Nanobody edits against a RelE/ParE family toxin

Target, a type II toxin-antitoxin system RelE/ParE family toxin from a Bacteroidota bacterium: MAGIKDIIWTDKSKNDLKNIYEFISYTVNEKKVFDTISKIIEKVEILYKTPKAGQREPKFEELKKEYRRLIEQHCKIVYHIMEDPVYINRVFDSRQNPGKLTIK

Starting nanobody: QVQLQESGGGLVQAGGSLKLSCTASGLDLRRKTSGWFRQIARKKREFVASITPYDIITNYLDSVKGRFIISRDDAKNTLYLQMNSLKPEDTAVYYCAAAKGPGDFRRPENFDYWGQGTQVTVSS

A model of the two together, with the target as the first chain:
């Protein structure tokens, strides 16, 4: 499968990671927070070589783009593919309220 | 192969500022966690600051938070440490480091590549 040259984290997805960092730091395990964040970023890095590695994300099919997801621990990483690049749209922690996940 | 080269150290008066640079070759700093450590003679390297790929999360040693700013210029493949309001206790050799994989980036053993260091001396 052809690789891609760029992965773009949207402002929303960067803010999602910051919120997950804060959540884990204060409610779960301060020592685990760095490991969790780095593993999420590392999981996303597989998309350079295998952009379709994630499963299709049916929740967002109505948005007319190919949305997919990767799973890392308790986190769902929602992304979509243009020709090049891949956009990381959201990172959702399943331990938070699931109803808060939107693409916007 | 992979090289990290620090620059910008020197002698500065307390209260002053310095900006350290770390230029990488053989490694793309945009896609790696990188950071700064410092060492006073005969002591273990102390974490100063780190920045994740894509500038998502930055971390600082508590005693430098608010005074030091880590940043990166992707076009120059260069990591920076802006050091403001310098104190004599900031005197140390400062090292740039980068990691290949995940881990607790406050710990030096989780970094795979290191520069040679640049001396910062803060006088009263």
């Amino acid at each position: 499968m052809a690789g891609i040259k760029d992965i773009i984290w949207t402002d929303k997805s960067k803010n999602d990671l910051k919120n997950i960092y804060e959540f884990i730091s204060y409610t779960v395990n301060e020592k685990k927070v760095f490991d969790t964040i780095s593993k999420i970023i590392e999981k996303v890095e597989i998309l350079y070589k295998t952009p379709k590695a994630g499963q299709r994300e049916p929740k967002f099919e109505e948005l007319k783009k190919e949305y997919r997801r990767l799973i890392e621990q308790h986190c769902k990483i929602v992304y979509h593919i243009m020709e090049d690049p891949v956009y990381i749209n959201r990172v959702f922690d399943s331990r938070q309220n699931p109803g808060k996940l939107t693409i916007k | 192969q992979v090289q990290l080269q620090e620059s910008g150290g020197g002698l500065v008066q307390a209260g002053g500022s310095l900006k350290l640079s770390c230029t990488a070759s053989g490694l793309d700093l945009r896609r790696k966690t990188s950071g700064w450590f410092r060492q006073i003679a005969r002591k273990k390297r102390e974490f100063v600051a780190s920045i994740t790929p894509y500038d998502i999360i930055t971390n600082y040693l508590d005693s430098v938070k608010g005074r030091f700013i880590i940043s990166r210029d992707d076009a120059k493949n260069t990591l920076y440490l802006q050091m403001n309001s310098l104190k004599p206790e900031d005197t140390a050799v400062y090292y740039c480091a980068a990691a290949k994989g995940p881990g607790d980036f406050r710990r030096p053993e989780n970094f795979d590549y290191w520069g040679q260091g640049t001396q910062v001396t803060v006088s009263s």

The site lay mainly on target helices, including Lys14, Leu17, Tyr21, Phe34, Ile37, Ser38, Ile41, Glu45 and Tyr48, with Ile7 and Trp9 on a neighbouring strand. All three nanobody CDR loops reached it. Numbering is sequential along each chain, and edits always refer to the nanobody. All structures and binding effects were computed, not measured, and may be mistaken.

1. Ile56 to Leu with Ile57 to Asn, both in CDR2, was expected to hurt greatly. Ile56 had rested against target Trp9, Lys14 and Leu17, and Ile57 against target Lys18 and Tyr21. The mutant could not be placed reliably, and either the new shape at 56 or the polarity at 57 could have been responsible.

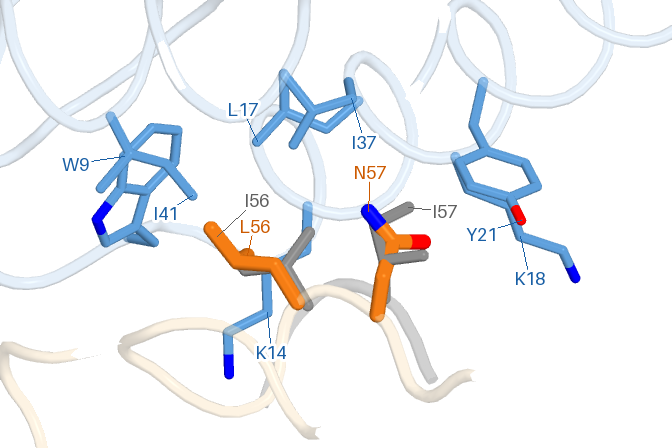
Ile56 to Leu and Ile57 to Asn near target Trp9, Leu17 and Tyr21, with old side chains gray, new ones orange and target residues blue. Each close-up shows one of several predicted models, with close polar atoms joined by dashes; the text counts only contacts that most of the models share.

2. For Arg31 to Asn in CDR1 with Asp104 to Trp in CDR3, the predicted effect was strongly negative. Arg31 had formed a salt bridge with target Glu45 and leaned on target Tyr48, while Asp104 had grazed target Phe34. No dependable complex emerged, leaving lost charge and added bulk as possible causes.

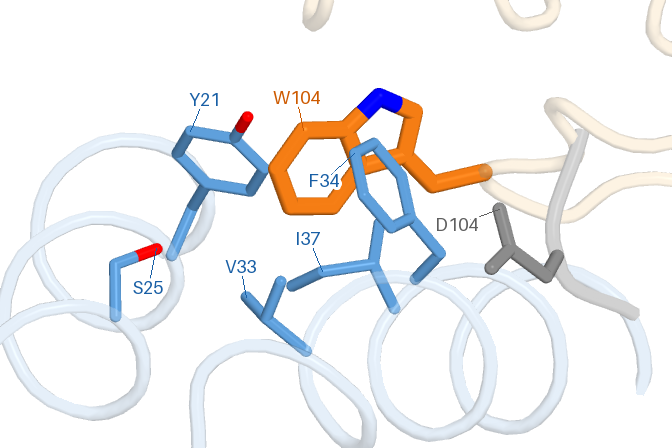
Asp104 to Trp, laid onto the earlier pose, near target Tyr21, Phe34 and Ile37.

3. Ile56 to Gln alone was expected to hurt severely. The mutant had no trustworthy binding arrangement, suggesting that a polar amide was a poor substitute for hydrocarbon against target Trp9, Leu17 and the stem of Lys14.

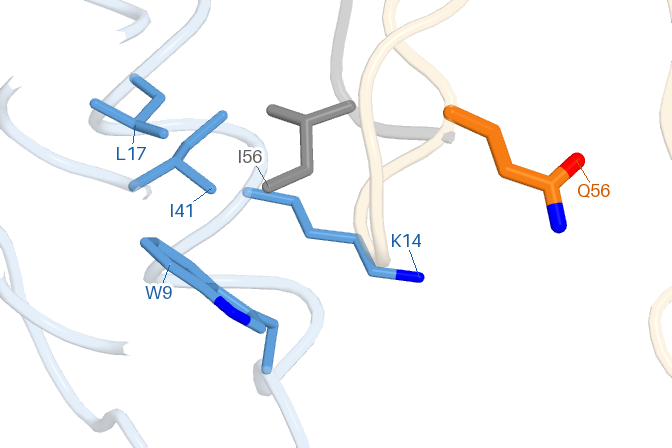
Ile56 to Gln, laid onto the earlier pose, near target Trp9, Lys14 and Leu17.

4. Tyr54 to Phe, in CDR2, had a negative predicted effect. The ring stayed against target Trp9, but without the hydroxyl, the hydrogen bonds to target Glu45 and Tyr48 disappeared. The salt bridge from nanobody Arg31 to target Glu45 also broke.

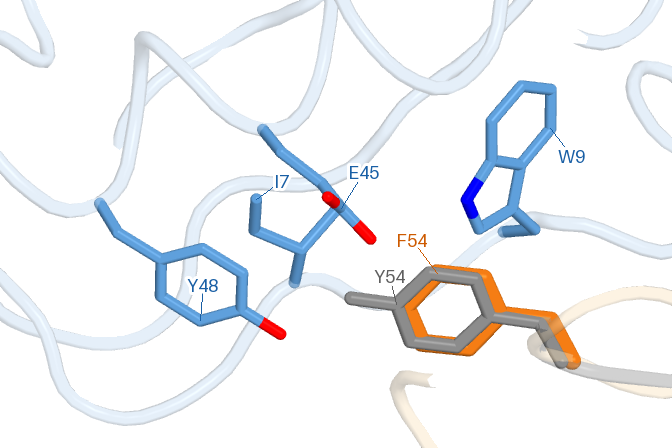
Tyr54 to Phe near target Trp9, Glu45 and Tyr48.

5. Tyr54 to Phe with Gly103 to Lys in CDR3 was expected to hurt. Phe54 touched target Trp9 and Tyr48 but lacked the tyrosine's hydrogen bonds. The backbone of Gly103 had hydrogen-bonded to target Ser38, whereas Lys103 only brushed that residue and target Phe34.

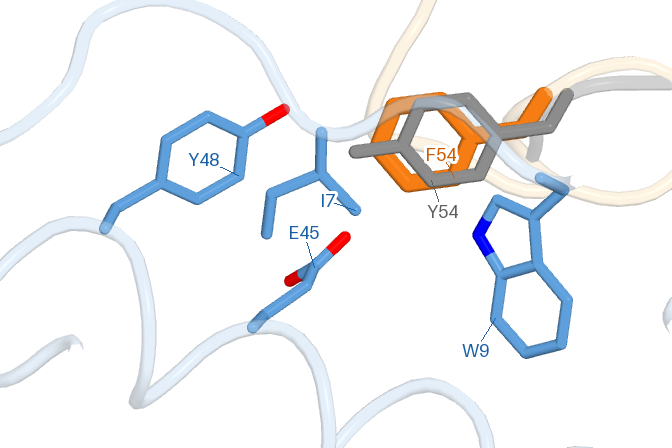
Tyr54 to Phe near target Ile7, Trp9, Glu45 and Tyr48.

6. The predicted effect of Tyr54 to Pro was negative. Proline met target Trp9, Lys14 and Leu17 but gave up the hydrogen bonds to target Glu45 and Tyr48. Nanobody Pro53 left target Ile41 and nanobody Ile56 left target Trp9, suggesting that the loop had shifted.

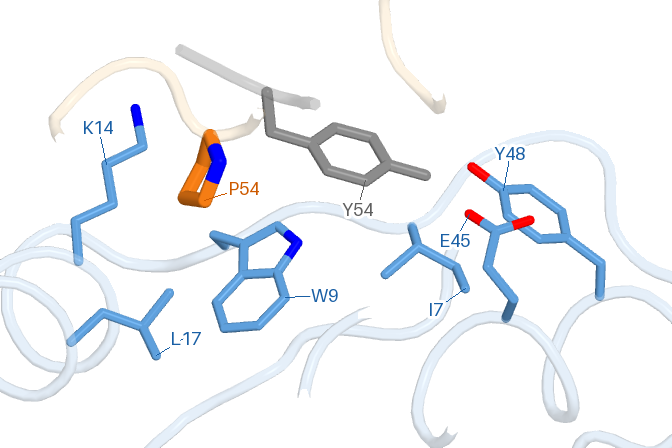
Tyr54 to Pro near target Trp9, Lys14, Leu17 and Tyr48.

7. Asp55 to Ser with Asn59 to Leu, both in CDR2, was expected to help, and this mutant became the running best. Leu59 replaced a hydrogen bond to target Tyr21 with nonpolar contact and still touched target Phe34, while nanobody Ile57 gained target Ile37. Leucine plausibly suited the two aromatic rings. Position 55 made no lasting contact before or after, but the edits were not tested separately.

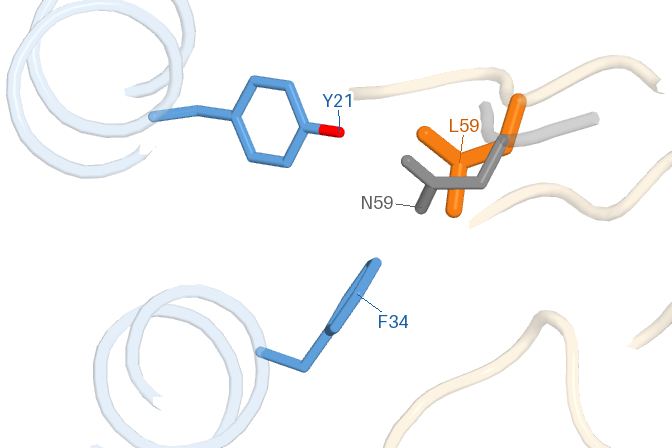
Asn59 to Leu beside target Tyr21 and Phe34.

8. Arg31 to Tyr with Leu59 to Lys had a strongly negative predicted effect. The edits removed the charge that had paired with target Glu45 and put one where leucine had met target Tyr21 and Phe34. Either could explain why the mutant's position on the target was uncertain.

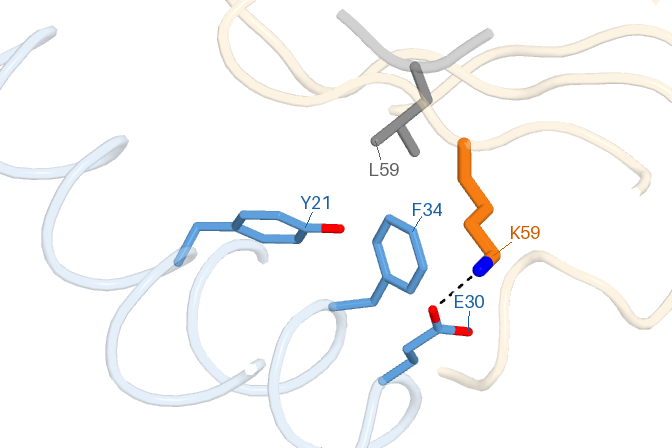
Leu59 to Lys near target Tyr21, Glu30 and Phe34.

9. Pro53 to Thr, in CDR2, was expected to hurt. Proline had sat against target Ile41, which threonine scarcely reached. Nanobody Pro102 gained contact with target Ser38, apparently without compensating.

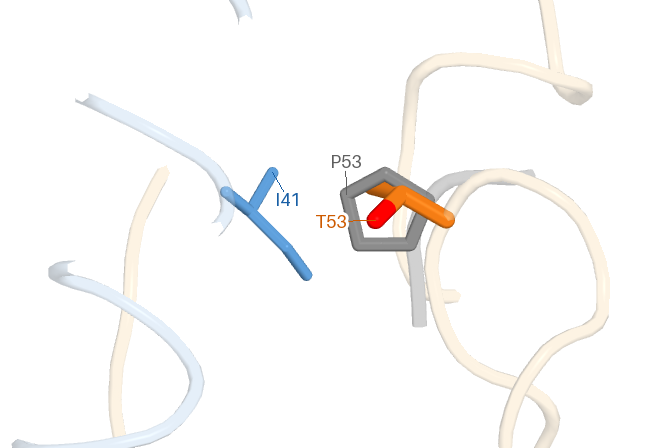
Pro53 to Thr beside target Ile41.

10. With Pro53 to Met, the predicted effect was negative. Methionine kept target Ile41 and added target Glu45, and nanobody Tyr54 also reached Ile41, so the contacts did not explain the result. Both replacements at 53 may have cost the loop the rigidity of proline.

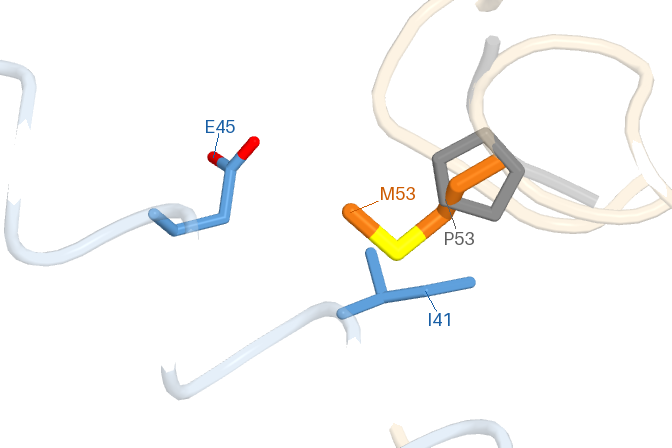
Pro53 to Met beside target Ile41 and Glu45.

11. Tyr54 to Phe, now on the Ser55 and Leu59 background, had a roughly neutral predicted effect and was not kept. The hydrogen bonds and the nanobody Arg31 salt bridge were lost again, but the ring lay against target Ile7, Trp9, Ile41 and Tyr48. This broader nonpolar contact may have offset losses that went uncompensated in mutant 4.

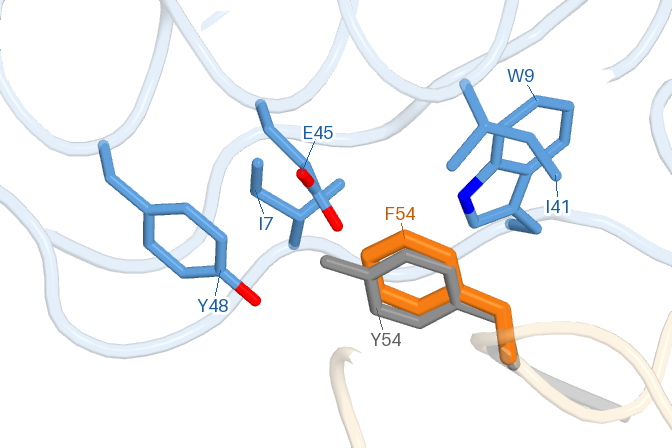
Tyr54 to Phe among target Ile7, Trp9, Ile41 and Tyr48.

12. Asp104 to Pro was expected to help, making this mutant the running best. Aspartate had touched only target Phe34, whereas proline nestled among target Tyr21, Phe34 and Ile37. An uncharged ring probably suited this hydrophobic patch and may have steadied CDR3. Nanobody Pro102 gained target Ser38 and Ile41, and nanobody Gly103 regained its hydrogen bond to Ser38, although some CDR2 contacts lapsed.

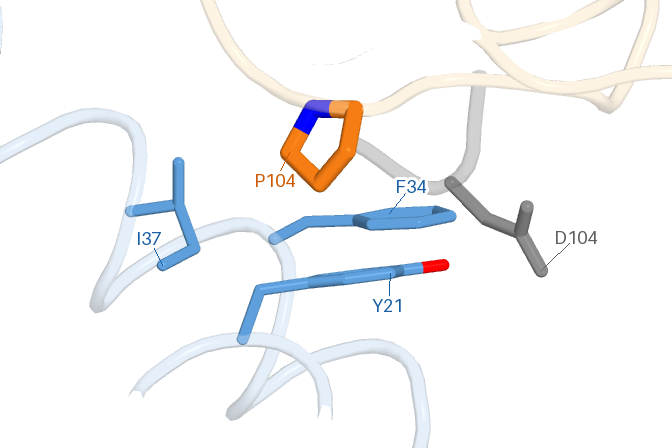
Asp104 to Pro near target Tyr21, Phe34 and Ile37, with the old binder laid onto the new pose.

13. Ile57 to Leu with Gly103 to Asn was expected to hurt greatly. Leu57 kept target Tyr21 and added target Lys18, and Asn103 hydrogen-bonded to target Ser38 and the Phe34 backbone. Elsewhere, however, nanobody Pro104 lost target Tyr21, nanobody Phe105 lost target Phe34, and nanobody Arg107 lost its salt bridge to target Glu30. CDR3 seemed to have been displaced, though neither edit could be singled out.

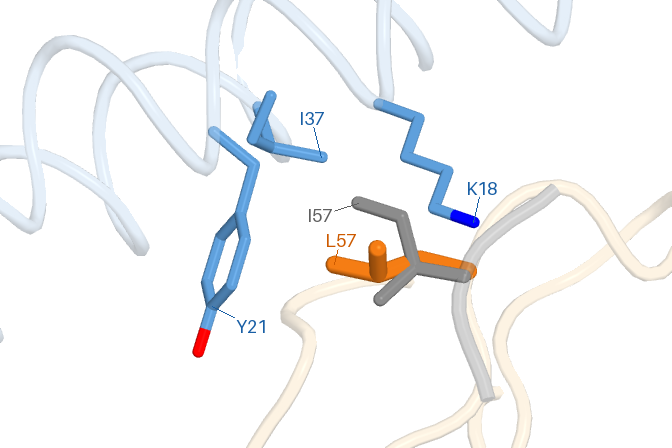
Ile57 to Leu near target Lys18, Tyr21 and Ile37.

14. For Ile56 to Lys, the predicted effect was strongly negative. No credible complex was found. As with glutamine, a polar group probably fitted badly against target Trp9 and Leu17, and nearby target Lys14 may have added repulsion.

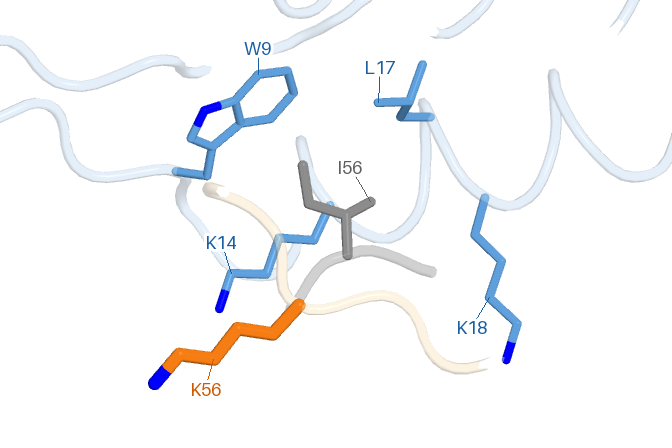
Ile56 to Lys, laid onto the earlier pose, near target Trp9, Lys14, Leu17 and Lys18.

15. Tyr54 to Phe with Gly103 to Ala was expected to make little difference and was not kept. Phe54 exchanged hydrogen bonds for contact across target Ile7, Trp9, Ile41, Glu45 and Tyr48. Ala103 lost the bond to target Ser38 and met target Phe34, which nanobody Pro104 and Asn110 no longer touched. Gains and losses may have balanced.

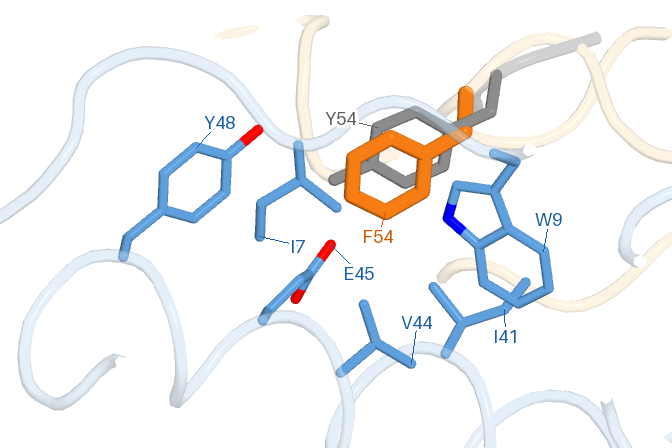
Tyr54 to Phe among target Ile7, Trp9, Ile41, Glu45 and Tyr48.

16. Arg106 to Ile, in CDR3, left predicted binding about the same and was not adopted. Both side chains only skimmed target Glu30 and Phe34, consistent with a peripheral position.

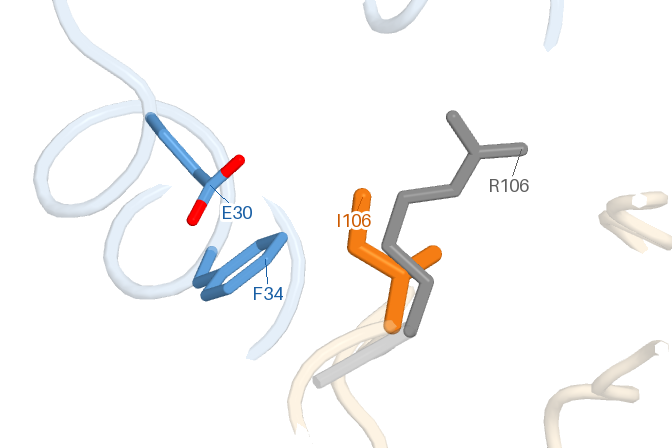
Arg106 to Ile near target Glu30 and Phe34.

Mutant 12 was the overall best, carrying Asp55 to Ser, Asn59 to Leu and Asp104 to Pro. Its predicted binding was far better than that of the start, with moderate confidence in the modelled interface.

Final nanobody: QVQLQESGGGLVQAGGSLKLSCTASGLDLRRKTSGWFRQIARKKREFVASITPYSIITLYLDSVKGRFIISRDDAKNTLYLQMNSLKPEDTAVYYCAAAKGPGPFRRPENFDYWGQGTQVTVSS

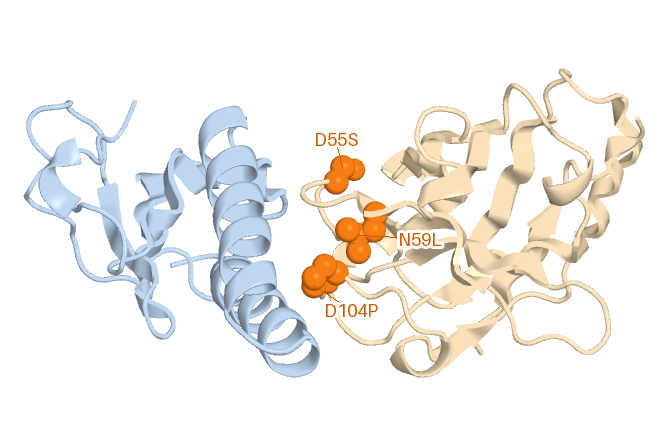
The final complex, with the target pale blue, the nanobody pale orange and side chains that differ from the start as orange spheres.

Overall, the predictions favored nonpolar cover of two target patches. At target Trp9 and Leu17, they favored nanobody Ile56, with an aromatic ring at 54. Tyrosine there also bonded to target Glu45 and Tyr48, and phenylalanine matched it only in the later backgrounds. Around target Tyr21, Phe34 and Ile37, they favored proline at nanobody position 104, supported by Ile57 and Leu59, the last introduced together with Ser55.

The predictions also favored keeping nanobody Pro53 and a small residue at 103, where glycine bonded to target Ser38. Nanobody Arg31 and Arg107 flanked the interface at target Tyr48 and Glu30, although neither was tested alone. The clearest things to avoid were polar or charged side chains at 56, replacement of Pro53, and proline at 54. Added contacts did not by themselves improve predicted binding.